The target is the protein GrpE from Verrucomicrobiota: MSEPSEEFKTKEHAEICDNTEKQDEKFVTNLGTTDPEAGSPEPNKAGDALADPESRIAELQAELSKYKDAALRATADLDNYRKRVSRERDESLKYANAAFLERLIPILDNFELGLQAARNAPEAAPIVDGLAMVYKQLQDFLTNSGVETIDATGQTFDPNLHEALAQEENHQIPEGKVIRQMRKGYRLRDRLLRPANVVVSKGAPQQVAAGGEGE

The starting design is a 94-residue minibinder: DDDDDDDEDEELDEEFEEIMKELLEENDKFSKKKGAKLAMIISKRLIDNIRDFYNFLRDLVKQSDDPEERKFVRRQMRKLISSLAGLVKQLKSQ

Modelled complex:
């Protein structure tokens, strides 16, 4: 009963309203006020159409106007459909790219961990230094693909961009600020691929001793 | 056109595997030095990550319906191979 084709009707209604000011002419023409019976598929209702050319012309003009309205409406519908399909396609390609680029993030993480561990193995430096250049190429590929890093270092914790892995007391860093970043975050335009993983400050200890320290 | 793309991708795959083989050989030379086992393990894992990156690029070429995107990604694959070749040459000159 309540069939929700409303979004389709609503969109059509809005687009048609944009064109309505031009279409008032049909409504104002004497033929635009056509017989209410013009909705009937009964073209012989005039009975004397062959004998009365003016009545016949008026009938044909009303029918022409009806088809012109239908054509304009169909054209507007087609244009609305093309706009919607184009928008949906762009969003689909965006998400498909994001899902694929998410595969690259673990590779980046493993590279960073390996390069970090190599600091403890200086005898590997000749190979490791060369491999660090490849890591930069990987980072450049992400940047050129539109992926941005999220660096939470020195920032206030933002649950839209960061994920708190732990909370620590800290006398120097106020509550709600990031003490350190454990892993970089990444985003592709307005989509979060991975939040930055951070340790958030609880502020100074809350113990009663702090109250006695005022002196 | 498609035949040319497949031939190019196969040539890139062959070049990549050859250079990775050479890089692993240079890495193995470090394992023969006293106290270099940890270094060899670390560098081998980094080399394995390079293979994962190449496979990612290769999959992106397979996925893409856009010829310009495929061309861009193949350029990245060549850059990777060239960087690795340069590293191997440098290590061999040591």
């Amino acid at each position: 009963m309540s069939e929700p084709s409303e979004e389709f009707k609503t969109k059509e209604h809005a687009e048609i309203c944009d064109n309505t000011e031009k279409q008032d002419e049909k409504f104002v023409t004497n033929l635009g006020t056509t017989d209410p019976e013009a909705g009937s598929p009964e073209p012989n209702k005039a009975g004397d159409a062959l004998a009365d050319p003016e009545s016949r012309i008026a009938e044909l003009q009303a029918e022409l106007s009806k088809y012109k309205d239908a054509a304009l409406r169909a054209t507007a519908d087609l244009d609305n459909y093309r706009k919607r399909v184009s928008r949906e396609r762009d969003e689909s390609l965006k998400y498909a790219n994001a899902a694929f680029l998410e595969r690259l993030i673990p590779i980046l993480d493993n590279f960073e961990l390996g390069l970090q561990a190599a600091r403890n193995a200086p005898e590997a430096a000749p190979i490791v230094d060369g491999l660090a250049m490849v890591y930069k190429q990987l980072q450049d590929f992400l940047t050129n693909s539109g992926v941005e890093t999220i660096d939470a270092t020195g920032q206030t914790f933002d649950p839209n961009l960061h994920e708190a892995l732990a909370q620590e007391e800290n006398h120097q860093i106020p509550e709600g600020k990031v003490i350190r970043q454990m892993r970089k975050g990444y985003r592709l335009r307005d989509r979060l691929l991975r939040p930055a993983n951070v340790v958030v400050s609880k502020g100074a200890p809350q113990q009663v001793a702090a109250g006695g320290e005022g002196e | 056109d498609d035949d040319d793309d497949d031939d190019e991708d196969e040539e890139l795959d062959e070049e990549f595997e050859e250079i990775m083989k050479e890089l692993l050989e240079e890495n193995d030379k470090f394992s023969k030095k006293k106290g270099a086992k940890l270094a060899m393990i670390i560098s081998k894992r980094l080399i394995d990550n390079i293979r994962d990156f190449y496979n990612f690029l290769r999959d992106l070429v397979k996925q893409s319906d856009d010829p310009e995107e495929r061309k861009f990604v193949r350029r990245q694959m060549r850059k990777l191979i060239s960087s690795l070749a340069g590293l191997v040459k440098q290590l061999k000159s040591q």

The site is a largely hydrophobic, helical surface running from about Phe100 to Phe141 of the target. The binder covers it mainly with helices 2 and 3. All structures and binding effects here are computed, not measured. Each variant is built on, and compared with, the best design so far, the incumbent.

## Variant 1: Ala36Phe and Asp59Val

Together, these substitutions reduce predicted affinity. The binder's loop residue 36 meets only the target's Glu123, whether small or large. On helix 2, Val59 still touches the target's Phe100 but cannot make aspartate's salt bridge to Arg103. That is a plausible cost, though the two changes are not separated.

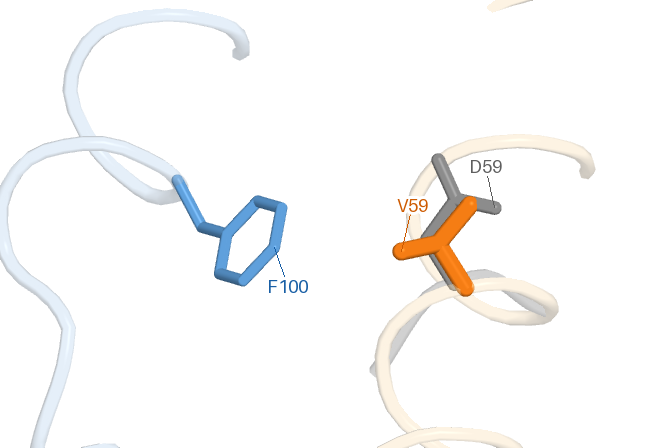
Asp59Val beside the target's Phe100, with the old side chain in gray, the new one in orange and the target in blue. Each close-up shows one of several predicted models, with close polar atoms joined by dashes; the text goes by what most predictions agree on, which may be fewer bonds.

## Variant 2: Leu91Trp

What Leu91Trp does, basically, is leave modelled binding as it was. On helix 3, the indole keeps the target's Ile127 and trades Pro126 for Leu131, while the binder's Asn27, Phe30 and Ile47 lose contacts. The extra bulk seems only to redistribute packing, and leucine stays.

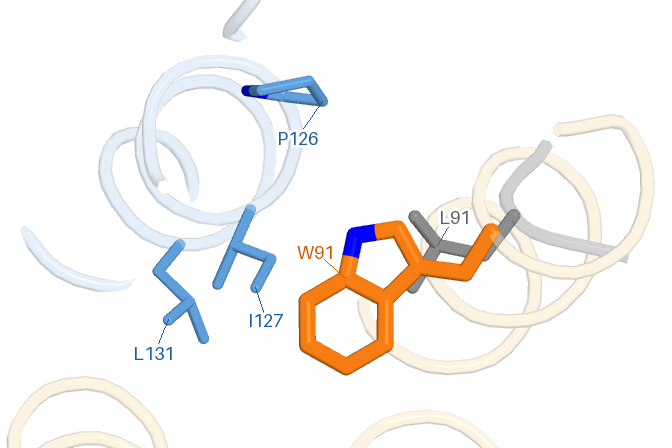
Leu91Trp with the target's Pro126, Ile127 and Leu131, the old binder superposed on the new pose.

## Variant 3: Asn49Leu and Ile50Tyr

This helix 2 pair is predicted to strongly disfavor complex formation. Leu49 keeps the target's Asn110 and Phe111. Tyr50 keeps isoleucine's partners, Phe111, Leu131 and Val134, adds Tyr135, and hydrogen-bonds to the target backbone. These richer contacts do not explain the loss, though a large polar ring may fit this hydrophobic patch poorly.

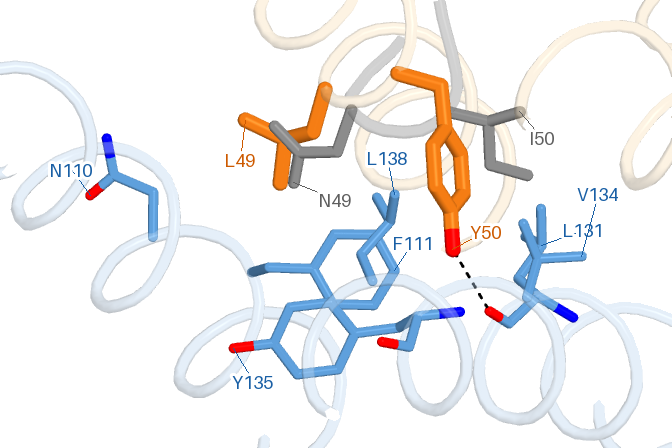
Asn49Leu and Ile50Tyr among the target's Asn110, Phe111, Leu131, Val134 and Tyr135.

## Variant 4: Leu38Lys and Gln76Tyr

After these substitutions, predicted affinity is higher. Residue 38, on helix 2, has no persistent target contact in either form. On helix 3, Gln76 touched the target's Phe141 and made a backbone hydrogen bond with Gln137. In a shifted pose, Tyr76 lies against Leu104, Leu138, Phe141 and Leu142. Burying the ring there is the likelier source of the gain, although neither change is tested alone. Both enter the incumbent.

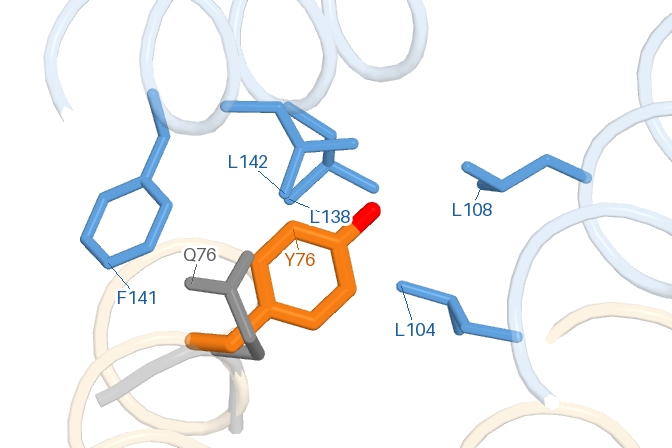
Gln76Tyr with the target's Leu104, Leu138, Phe141 and Leu142, the old binder superposed on the new pose.

## Variant 5: Lys79Leu

The binder is altered by Lys79Leu, and its modelled grip loosens. On helix 3, lysine lies along the target's Gln137, Leu138 and Phe141, while leucine reaches only the last two. A long chain with a polar tip may better suit this partly polar surface.

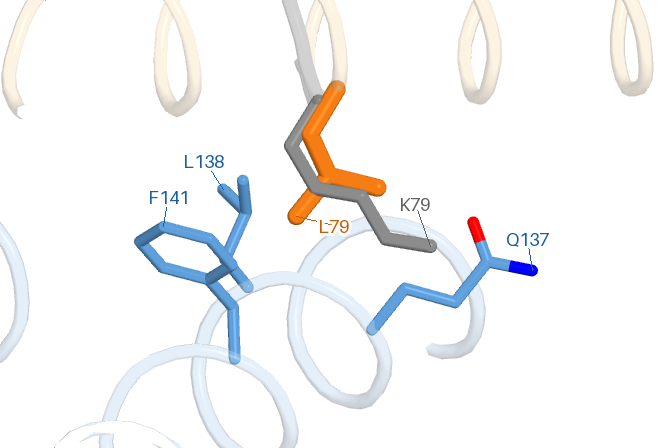
Lys79Leu beside the target's Gln137, Leu138 and Phe141.

## Variant 6: Leu84Phe

Against the incumbent, Leu84Phe loses heavily on predicted binding. The ring keeps leucine's contact from helix 3 to the target's Val134 and adds Leu131. Crowding is possible, but the contacts themselves show no penalty.

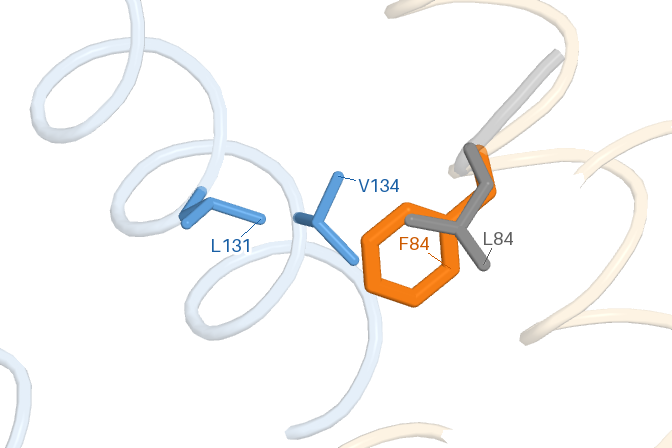
Leu84Phe against the target's Leu131 and Val134.

## Variant 7: Leu80Ile

The Leu80Ile substitution sharply reduces predicted affinity. Both isomers touch the target's Leu138, so the contacts leave this unexplained. Isoleucine branches closer to the backbone, which may sit badly at this point in helix 3.

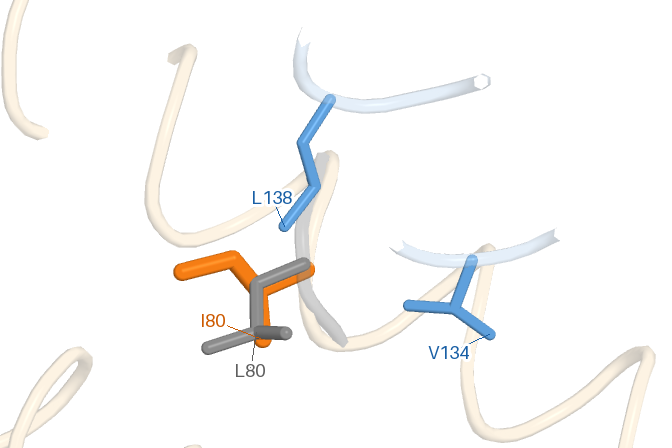
Leu80Ile near the target's Val134 and Leu138.

## Variant 8: Phe30Tyr and Lys79Arg

This pair essentially leaves computed binding where it was, and is not kept. On helix 1, Tyr30 retains the target's Pro126 and adds a hydrogen bond to the backbone of Glu123. Arg79 keeps all three of lysine's partners, including the Gln137 that leucine missed, consistent with a preference for a long, polar-tipped chain.

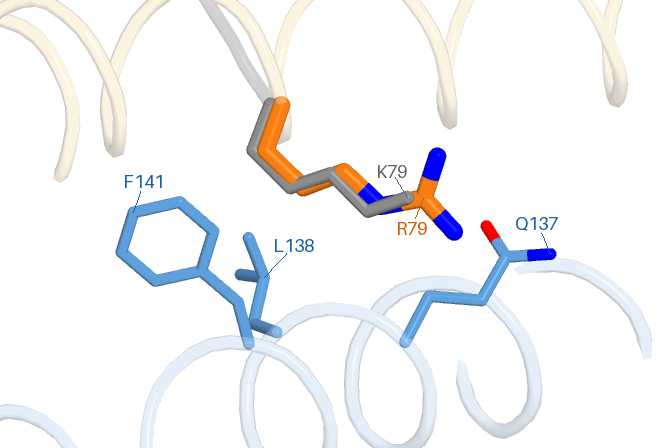
Lys79Arg alongside the target's Gln137, Leu138 and Phe141.

## Variant 9: Phe53Val

Phe53Val likely leaves complex formation about unaffected. From helix 2, the phenyl ring touches the target's Leu104, Ile107, Leu108 and Leu138, while valine reaches only Ile107. The binder's Leu46 and Asn49 pick up the target's Phe111, perhaps compensating. Phenylalanine stays, though it appears dispensable.

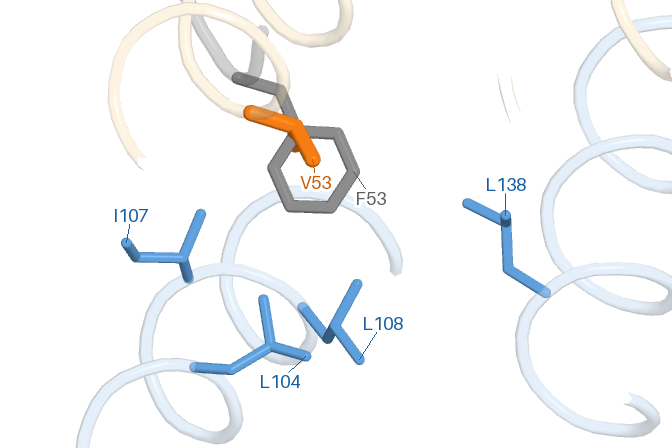
Phe53Val with the target's Leu104, Ile107, Leu108 and Leu138.

## Variant 10: Phe53Tyr

After Phe53Tyr, modelled affinity is higher, and this variant becomes the incumbent. Tyrosine keeps only the target's Leu104 and Leu138, with no hydrogen bond to the target evident for its hydroxyl. The pose shifts, however. The binder's Asn49 now hydrogen-bonds to the backbone of the target's Ile107, Leu46 gains Phe111, and Tyr76 moves to hydrogen-bond with Asp140 and Asn144. Since valine is tolerated at 53, the benefit probably comes from this reseating more than from local packing.

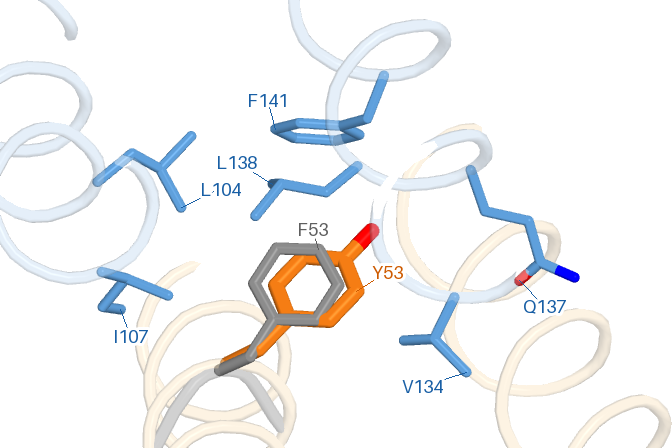
Phe53Tyr near the target's Leu104, Ile107, Leu138 and Phe141, the old binder superposed on the new pose.

## Variant 11: Phe30Tyr and Tyr76Arg

With these two substitutions, the binder's predicted hold loosens. Tyr30 again bonds to the backbone of the target's Glu123. Arg76 keeps Phe141 but loses tyrosine's hydrogen bonds to Asp140 and Asn144, and forms no salt bridge in return. Phe30Tyr was part of a neutral pair earlier, albeit in another pose, so suspicion falls on position 76.

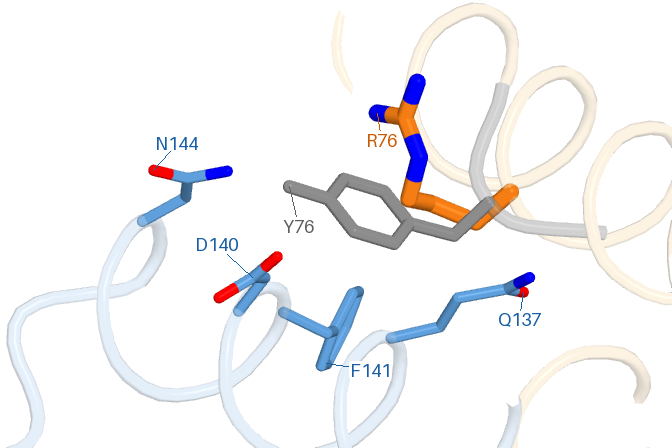
Tyr76Arg near the target's Asp140, Phe141 and Asn144.

## Variant 12: Phe72Asn and Leu87Ile

Against the incumbent, this helix 3 pair roughly ties on predicted binding, and is not adopted. Asn72 gives up the ring's contacts with the target's Phe141 and Asn144, while Ile87 keeps Ile127, Gly130 and Leu131. The pose shifts, and the binder's Ile41 and Ile42 reach the target's Ile127, possibly offsetting the loss.

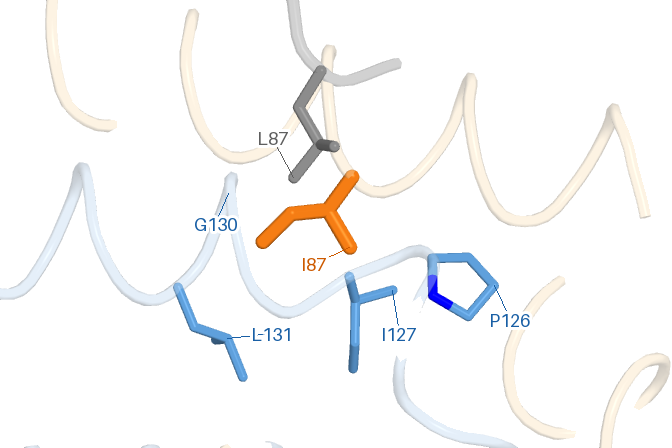
Leu87Ile with the target's Ile127, Gly130 and Leu131.

## Variant 13: Glu69Met

The Glu69Met substitution greatly reduces computed affinity. On helix 3, glutamate hydrogen-bonds to the target's Asn97, whereas methionine merely grazes Ala96 and Asn97. The binder's Asn49 also loses its bond to the target's Ile107, suggesting that this peripheral polar contact helps hold the wider interface in register.

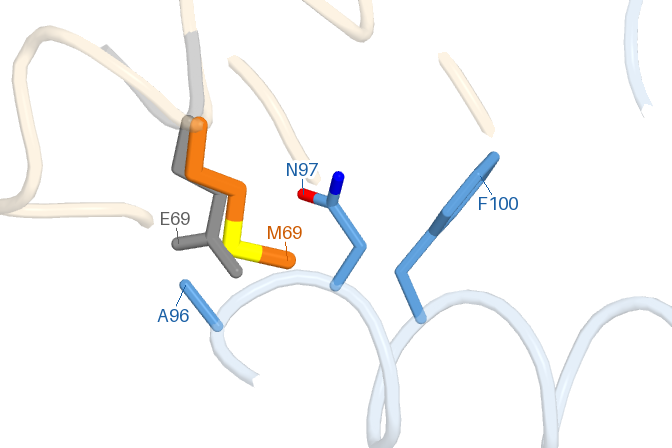
Glu69Met near the target's Ala96, Asn97 and Phe100, the old binder superposed on the new pose.

## Variant 14: Phe56Leu and Tyr76His

In the model, this pair weakens binding. On helix 2, Leu56 retains the target's Phe100, Arg103 and Leu104 but falls short of Leu101 and Phe141. His76 keeps Phe141 and, like arginine, loses the hydrogen bonds to Asp140 and Asn144. Either shortened side chain could be responsible.

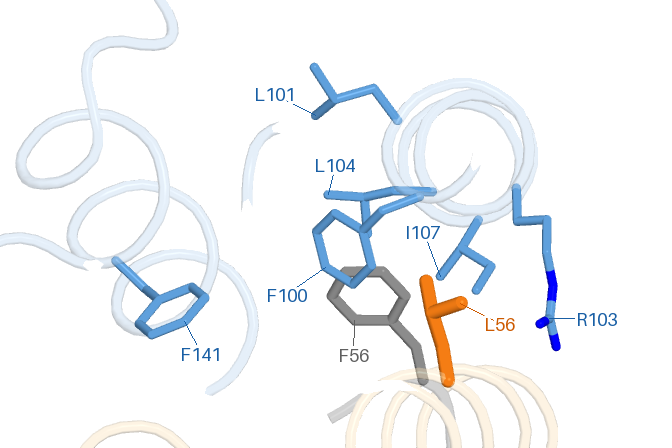
Phe56Leu among the target's Phe100, Leu101, Arg103, Leu104 and Phe141.

## Variant 15: Ala39Gly

Ala39Gly likely makes little difference to complex formation, and alanine stays. Removing this helix 2 methyl group ends its contact with the target's Glu123 and Ala124. The pose shifts and the binder's Lys34 and Ile41 take up Glu123, so this edge seems adaptable.

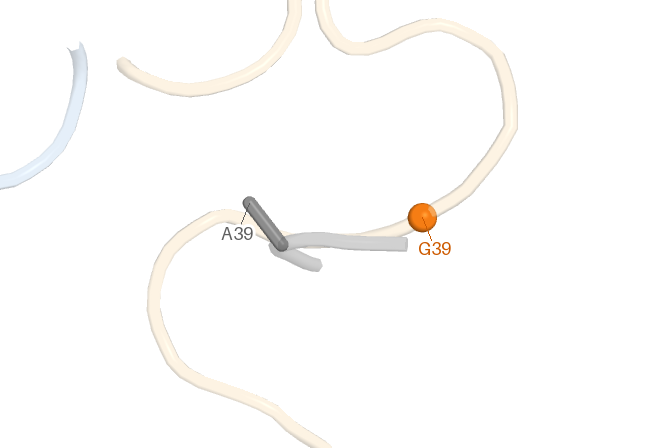
Ala39Gly, with the old binder superposed on the new pose and no target residue close enough to draw.

## What the target wants

The best design is variant 10, which carries Leu38Lys, Phe53Tyr and Gln76Tyr. It is predicted to bind better than the start, with a confidently modelled interface.

Its sequence is: DDDDDDDEDEELDEEFEEIMKELLEENDKFSKKKGAKKAMIISKRLIDNIRDYYNFLRDLVKQSDDPEERKFVRRYMRKLISSLAGLVKQLKSQ

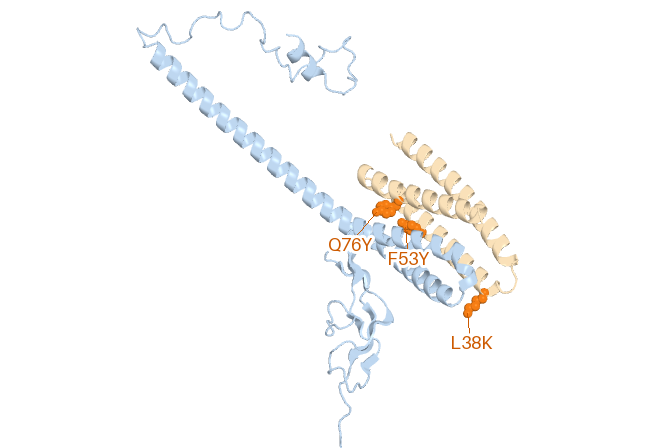
The final complex, with the target in pale blue, the binder in pale orange and the side chains that differ from the start as orange spheres.

The predictions favor a hydrophobic core with polar anchors around it. The binder's Leu46, Ile50, Leu80 and Leu87 cover the target's Phe111, Leu131 and Val134, while Tyr53 and Phe56 address Leu104, Leu138 and Phe141. Tyrosine is preferred at both 53 and 76, where it can combine ring packing with hydrogen bonds to the target's Asp140 and Asn144.

They also favor keeping Glu69 for the target's Asn97, a long basic residue at 79, and, on evidence from paired substitutions, Asp59 for Arg103 and asparagine at 49.

The changes to avoid are hydrophobic replacements of those polar residues, isoleucine at 80, phenylalanine at 84 and possibly tyrosine at 50. Positions 30, 39, 72, 87 and 91 look more forgiving. Added contacts alone are a poor guide to predicted affinity on this surface.